Student: The target is a DUF3791 domain-containing protein from Parabacteroides: MTLEEKKMEFVVFCIENVAEQLNELPENIYSRLNNLGLIDDLLFDCYEVLHTQSKQHITEDIILALKNREKGEISQ

The starting nanobody is: EVKLVESGGGLVQPGGSLRLSCAASGFTSRIDFNGWYRQTPGKQRDLVADITSKGHTYYGDSVKGRFTISRDNTKNTVYLQMNSLKPEDTAVYYCARLEFSPGSSERYWGQGTQVTVSS

Folding the sequences together gives this model.
């Protein structure tokens, strides 16, 4: 499998896990991440580090990055 | 230990320029998003711009073309060059850093610096 194909598999894995944790449709998670540039800036660019982490850790990182670019959360 | 220090805010006339700096210390992560948010009284903090550890930038729609974010990894410092300033840019500007680390990822905030654009 090419590196690009591995990265696309990773993106699908991430979207499905985030959707499950947030109880949202995968299409909505993809749209939010894509509109904020996070498919490229987080999932592709940081693939080498992120894909080695546990499922739970990756999912929490994506949710944190999503909240960061949608609006800064003051609490937490 | 972990610390973000903003500088460069102040009073400026419309059309003027300011450069904000955010010096970071105590961080050991390989991956981070570092940037600025701004807040006016009674409103939530809005993202102005951020830059990733790989140098990729993201800008809020209201500042595209006028503001430029950059980083110097050797000084662990992020800069926001603000040109063509408008009264609507008046706000407290907060440096923020989202750091991805094994085990837990966290967001850190500076104390803020005031930017006022007025005649």
């Amino acid at each position: 499998m090419t590196l690009e194909e591995k990265k696309m598999e990773f993106v699908v894995f991430c979207i499905e896990n985030v959707a499950e944790q947030l109880n949202e449709l995968p299409e909505n998670i993809y749209s939010r991440l894509n509109n904020l540039g996070l498919i490229d800036d987080l999932l592709f660019d940081c693939y080498e580090v992120l894909h080695t982490q546990s499922k739970q850790h990756i999912t929490e990182d994506i949710i944190l990055a999503l909240k960061n670019r949608e609006k800064g959360e003051i609490s937490q | 230990e972990v610390k973000l220090v903003e500088s460069g805010g102040g009073l400026v006339q419309p059309g003027g320029s300011l450069r904000l700096s955010c010096a970071a210390s105590g961080f050991t992560s390989r991956i981070d998003f570092n940037g600025w948010y701004r807040q006016t009284p009674g409103k939530q903090r809005d993202l102005v711009a951020d830059i990733t550890s790989k140098g990729h930038t993201y800008y809020g729609d209201s500042v595209k073309g006028r503001f430029t974010i950059s980083r110097d990894n050797t000084k662990n410092t992020v800069y926001l060059q603000m040109n063509s300033l408008k009264p609507e840019d008046t706000a407290v500007y907060y440096c923020a850093r989202l750091e991805f680390s094994p085990g837990s990822s966290e967001r850190y905030w500076g104390q803020g610096t005031q930017v006022t654009v007025s005649s």

Where do they meet?

Tutor: On a largely helical surface, where the target offers hydrophobic Leu38, Leu42 and Val49, acidic Asp41, Asp45 and Asp61, and polar Asn68 beside basic Arg69. All three CDR loops and some framework residues take part. Numbering is sequential along each chain, not an antibody scheme. All structures and binding outcomes here are computed, not measured.

Student: What comes of changing the nanobody's proline 102 to methionine and serine 105 to phenylalanine?

Tutor: The design ranks worse. In CDR3, Pro102 only grazes the target, while Ser105 hydrogen-bonds to target Asp61. Losing that hydroxyl may matter, but the variant has no reliable pose to check.

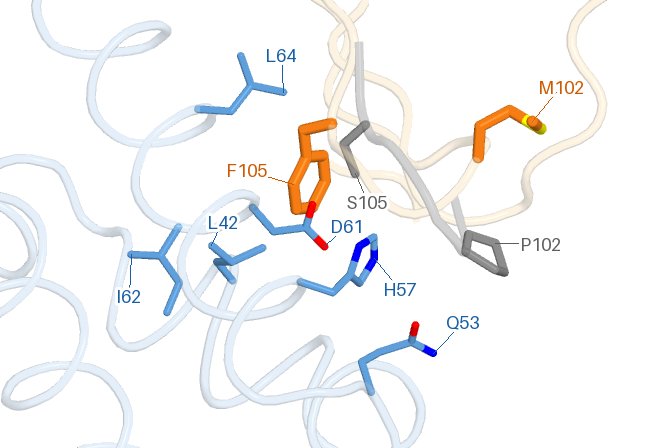
Proline 102 to methionine and serine 105 to phenylalanine, overlaid on the earlier pose near target His57 and Asp61, with old side chains gray, new ones orange and target residues blue. Each close-up shows one of several predicted models, with close polar atoms joined by dashes; some don't hold up in repeat predictions, and the text doesn't count them.

Student: And serine 105 to alanine alone?

Tutor: It ranks lower too. Its placement is uncertain, but alanine's side chain cannot hydrogen-bond to target Asp61, a plausible cost.

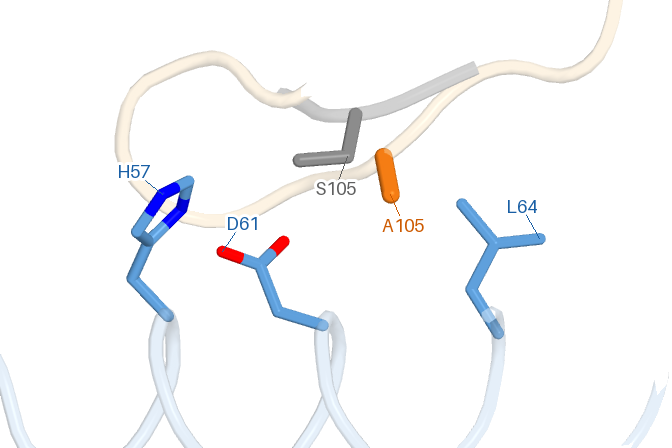
Serine 105 to alanine, overlaid on the earlier pose near target Asp61.

Student: How about aspartate 50 to leucine with tyrosine 58 to phenylalanine?

Tutor: The pair is predicted to impair binding. In CDR2, Asp50 forms a salt bridge with target Arg69, and Tyr58 rests against that arginine and Leu36. Removing the negative charge may be responsible, though no dependable pose emerges and neither substitution is isolated.

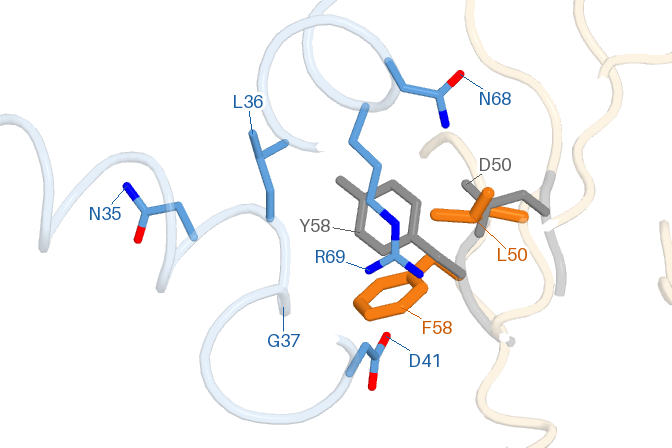
Aspartate 50 to leucine and tyrosine 58 to phenylalanine, overlaid on the earlier pose near target Leu36 and Arg69.

Student: Phenylalanine 33 to tyrosine?

Tutor: That is less likely to bind, by the model. This CDR1 ring sits against target Leu38, Asp41, Leu42 and Arg69. A hydroxyl may be hard to accommodate beside the leucines, but the pose is unresolved.

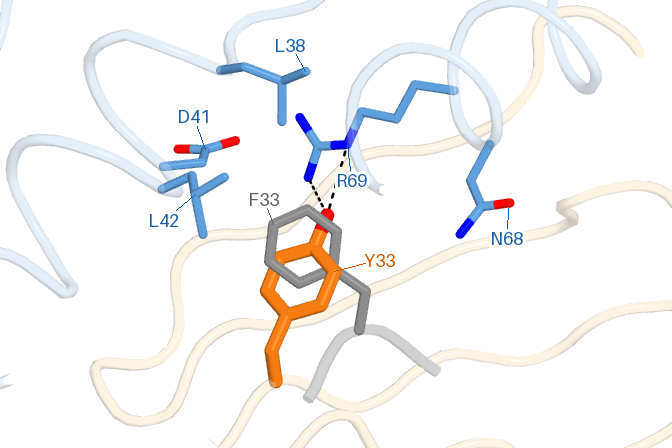
Phenylalanine 33 to tyrosine, near target Leu38, Leu42 and Arg69.

Student: What does histidine 56 to lysine do?

Tutor: Predicted affinity is higher, and this becomes the baseline. His56 in CDR2 hydrogen-bonds to target Asp41 and Asp45; lysine lies against both and forms a salt bridge with Asp45. Its full positive charge probably suits this acidic pair better than mostly neutral histidine.

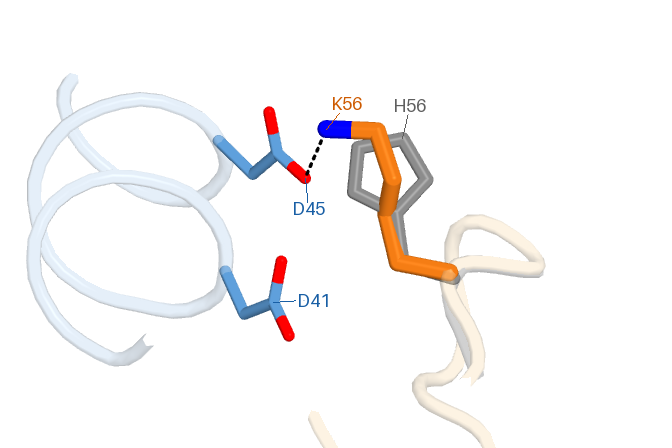
Histidine 56 to lysine, near target Asp41 and Asp45.

Student: Now lysine 54 to glutamine, serine 105 to alanine and arginine 107 to glutamine?

Tutor: Together they rank higher, and all three carry forward. Gln54 in CDR2 keeps lysine's contact with target Asp45. In CDR3, Ala105 touches target Asp61 and hydrogen-bonds to it through the backbone, while Gln107 hydrogen-bonds to target Asn68, which the baseline's arginine only leans on. The backbone of nanobody Gly103 gains a bond to target His57, though nanobody Leu98 and Phe100 lose some packing.

No single substitution earns the credit. Ala105 ranks lower alone, so its new surroundings may offset or remove its cost.

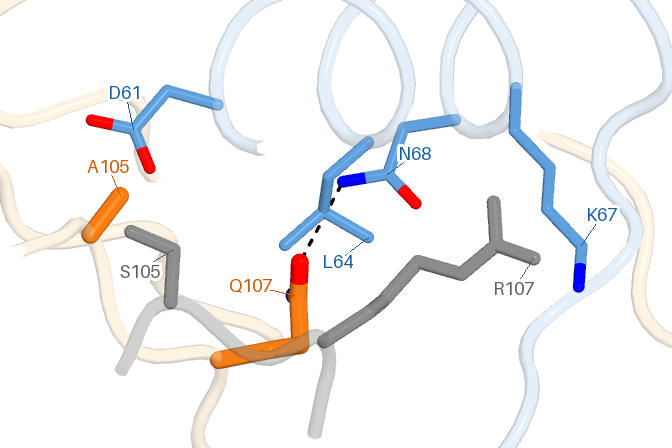
Serine 105 to alanine and arginine 107 to glutamine, near target Asp61 and Asn68.

Student: Phenylalanine 33 to histidine with tyrosine 58 to aspartate?

Tutor: This ranks far worse, with no trustworthy pose. The original rings cover target Leu38 and Leu42, and Leu36, respectively. Smaller, more polar replacements probably suit those leucines poorly.

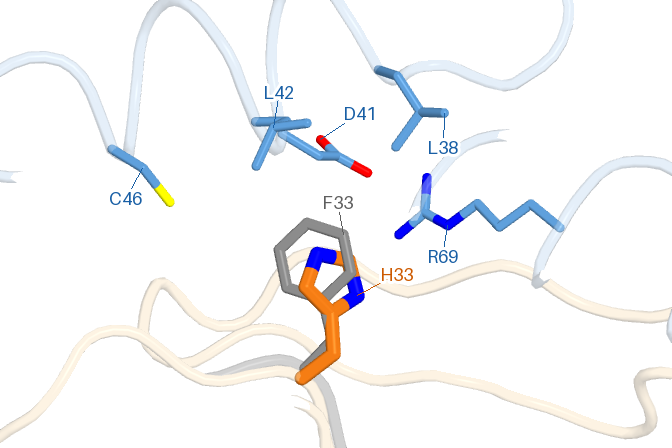
Phenylalanine 33 to histidine, overlaid on the earlier pose near target Leu38 and Leu42.

Student: Isoleucine 31 to asparagine, plus glutamine 107 to glutamate?

Tutor: Predicted affinity is far lower. The contacts do not explain it: Asn31 in CDR1 still meets target Cys46 and Val49, while Glu107 keeps the bond to target Asn68 and also touches Leu64. Stripping water from polar groups to set them against hydrophobic ones may be costly.

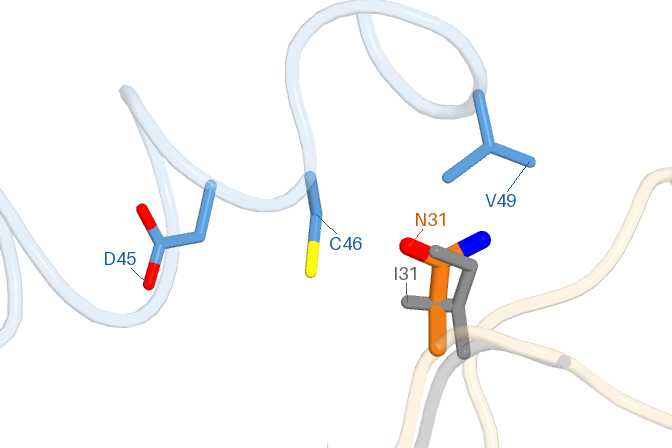
Isoleucine 31 to asparagine, near target Cys46 and Val49.

Student: What about returning lysine 56 to histidine and glutamine 107 to arginine?

Tutor: By the model, that is far less likely to bind. The variant cannot be placed reliably, but giving up the salt bridge to target Asp45 probably contributes, as may losing glutamine's bond to target Asn68.

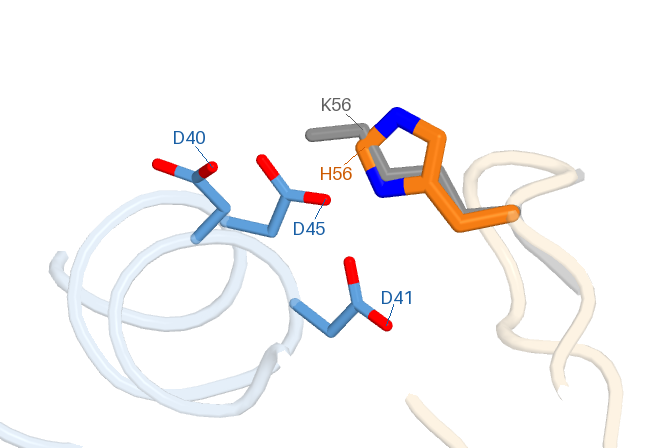
Lysine 56 to histidine, overlaid on the earlier pose near target Asp41 and Asp45.

Student: Phenylalanine 33 to tyrosine, tyrosine 58 to valine and leucine 98 to phenylalanine?

Tutor: This trial ranks far lower and leaves the pose uncertain. Leu98 in CDR3 fits against target Leu64 and Ala65, where a ring might crowd. Valine offers less surface to target Leu36 and Arg69, and Tyr33 already ranks lower alone.

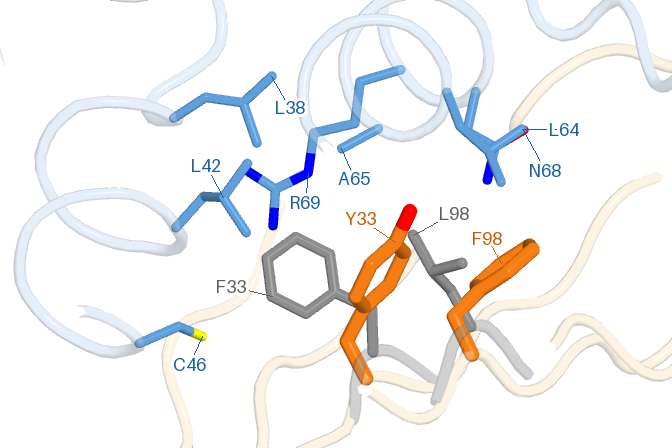
Phenylalanine 33 to tyrosine and leucine 98 to phenylalanine, overlaid on the earlier pose near target Leu42, Leu64 and Ala65.

Student: Threonine 52 to serine with glutamine 107 to arginine?

Tutor: They are predicted to impair binding greatly. Thr52 in CDR2, which touches target Asp41, loses a methyl, and the amide bonding to target Asn68 is replaced. Either could matter; no clear pose settles it.

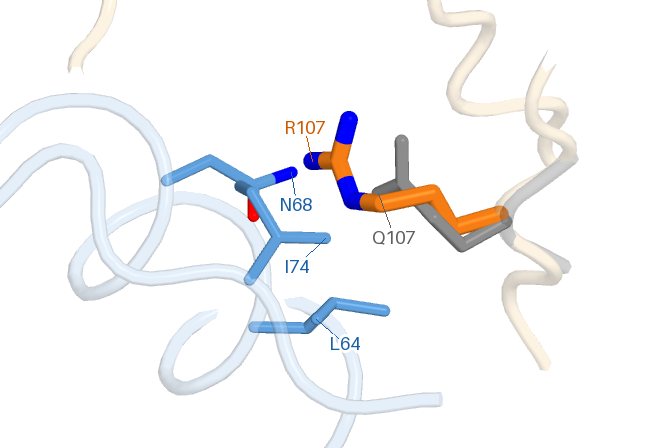
Glutamine 107 to arginine, overlaid on the earlier pose near target Asn68.

Student: Phenylalanine 33 to tryptophan and tyrosine 58 to phenylalanine?

Tutor: The variant ranks worse. Both rings keep their partners, but nanobody Tyr37 loses its bond to the backbone of target Asn68, and Leu98 parts from target Ala65. The bulkier tryptophan may nudge the interface.

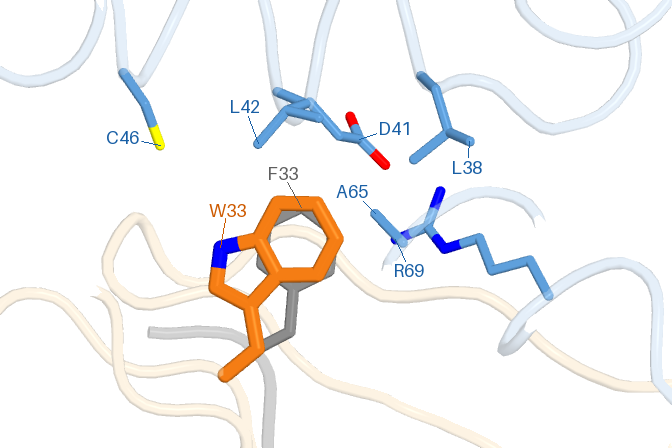
Phenylalanine 33 to tryptophan, near target Leu38, Asp41 and Leu42.

Student: Phenylalanine 33 to isoleucine and phenylalanine 100 to leucine?

Tutor: This ranks better and becomes the baseline. Ile33 leaves target Leu38, Asp41 and Leu42, just brushing Ala65, while position 100 in CDR3 trades target Leu42 for Asp61.

The nanobody shifts: framework Leu47 gains packing and a backbone-to-backbone hydrogen bond with target Lys71, and Asp50 settles against target Arg69. Nanobody Tyr37 and Gly103 lose hydrogen bonds, and its Thr52 leaves target Asp41. The smaller side chains may permit a better seating overall.

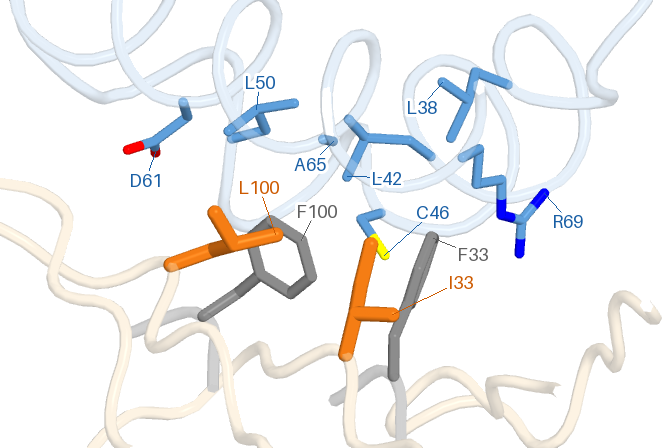
Phenylalanine 33 to isoleucine and phenylalanine 100 to leucine, near target Leu42, Asp61 and Ala65.

Student: Arginine 30 to tyrosine, aspartate 50 to serine and proline 102 to glutamine?

Tutor: Predicted affinity is much lower, with no credible pose. Arg30 in CDR1 lies against target Val49, and Pro102 skims target Gln53. Losing Asp50's salt bridge to target Arg69 is again a suspect, though never tested alone.

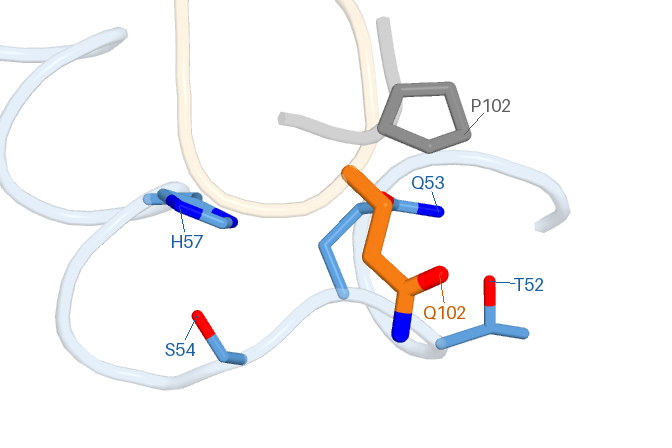
Proline 102 to glutamine, overlaid on the earlier pose near target Gln53 and His57.

Student: Leucine 100 to phenylalanine by itself?

Tutor: It ranks far worse. The ring keeps target Asp61 and adds Leu42, so lost contacts are no explanation. Leucine is favored alongside Ile33, perhaps because it fits the shifted pose better.

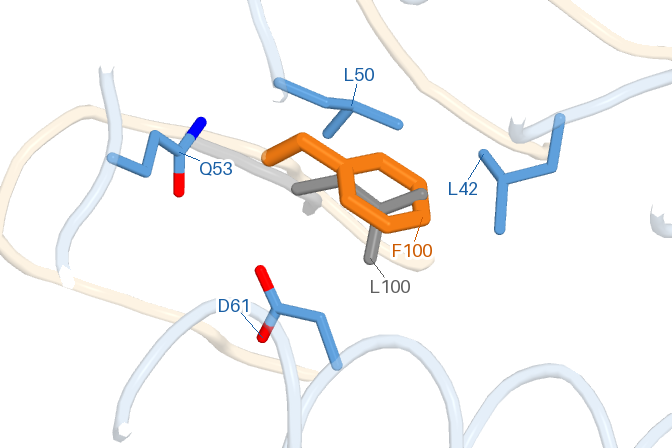
Leucine 100 to phenylalanine, near target Leu42 and Asp61.

Student: Glutamine 54 to leucine with lysine 56 to histidine?

Tutor: The model finds this much less likely to bind. Leu54 presses on target Asp45, which glutamine only grazes, and His56 replaces the salt bridge there with a hydrogen bond. Nanobody Asp50 also loses packing against target Arg69. Less positive charge and more hydrocarbon probably suit the acidic patch poorly.

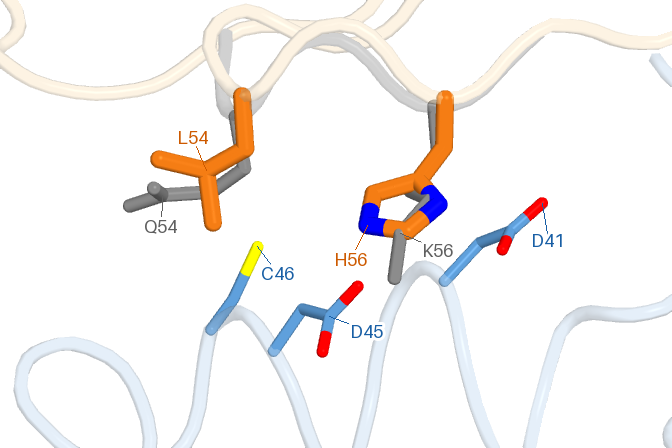
Glutamine 54 to leucine and lysine 56 to histidine, near target Asp41 and Asp45.

Student: Which design ranks highest overall?

Tutor: The one carrying Ile33, Gln54, Lys56, Leu100, Ala105 and Gln107, which ranks far better than the start and has a confidently predicted interface: EVKLVESGGGLVQPGGSLRLSCAASGFTSRIDINGWYRQTPGKQRDLVADITSQGKTYYGDSVKGRFTISRDNTKNTVYLQMNSLKPEDTAVYYCARLELSPGSAEQYWGQGTQVTVSS

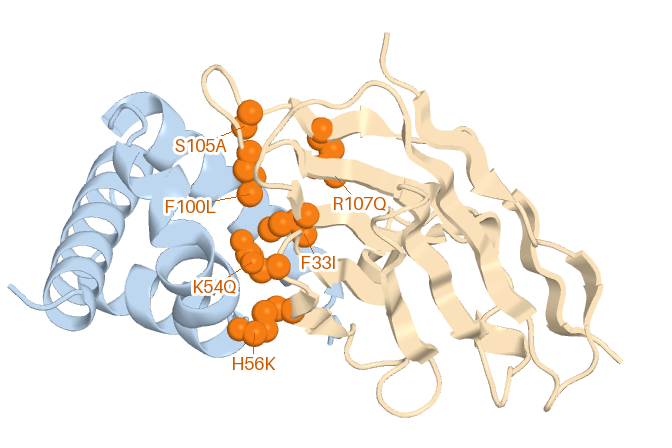
The final complex, with the target pale blue, the nanobody pale orange and side chains differing from the start as orange spheres.

Student: So what does this target want from a binder?

Tutor: The predictions favor complementary charges: Lys56 at target Asp41 and Asp45, and Asp50 at target Arg69. They favor hydrophobic packing by Ile31 at target Cys46, Val49 and Leu50, by Tyr58's ring at target Leu36 and Arg69, and by Leu98 at target Leu64 and Ala65. Compact Leu100 and Ala105 meet target Asp61, and Tyr37 and Gln107 hydrogen-bond to target Asn68. The nanobody's framework Leu47 and Asp61 add backbone bonds to target Lys71 and Gly72.

Lys56 and Leu100 have the cleanest support, since single substitutions isolate them. The predictions argue against removing either salt bridge, putting polar groups on hydrophobic patches, and using polar or larger rings at 33 or restoring phenylalanine at 100.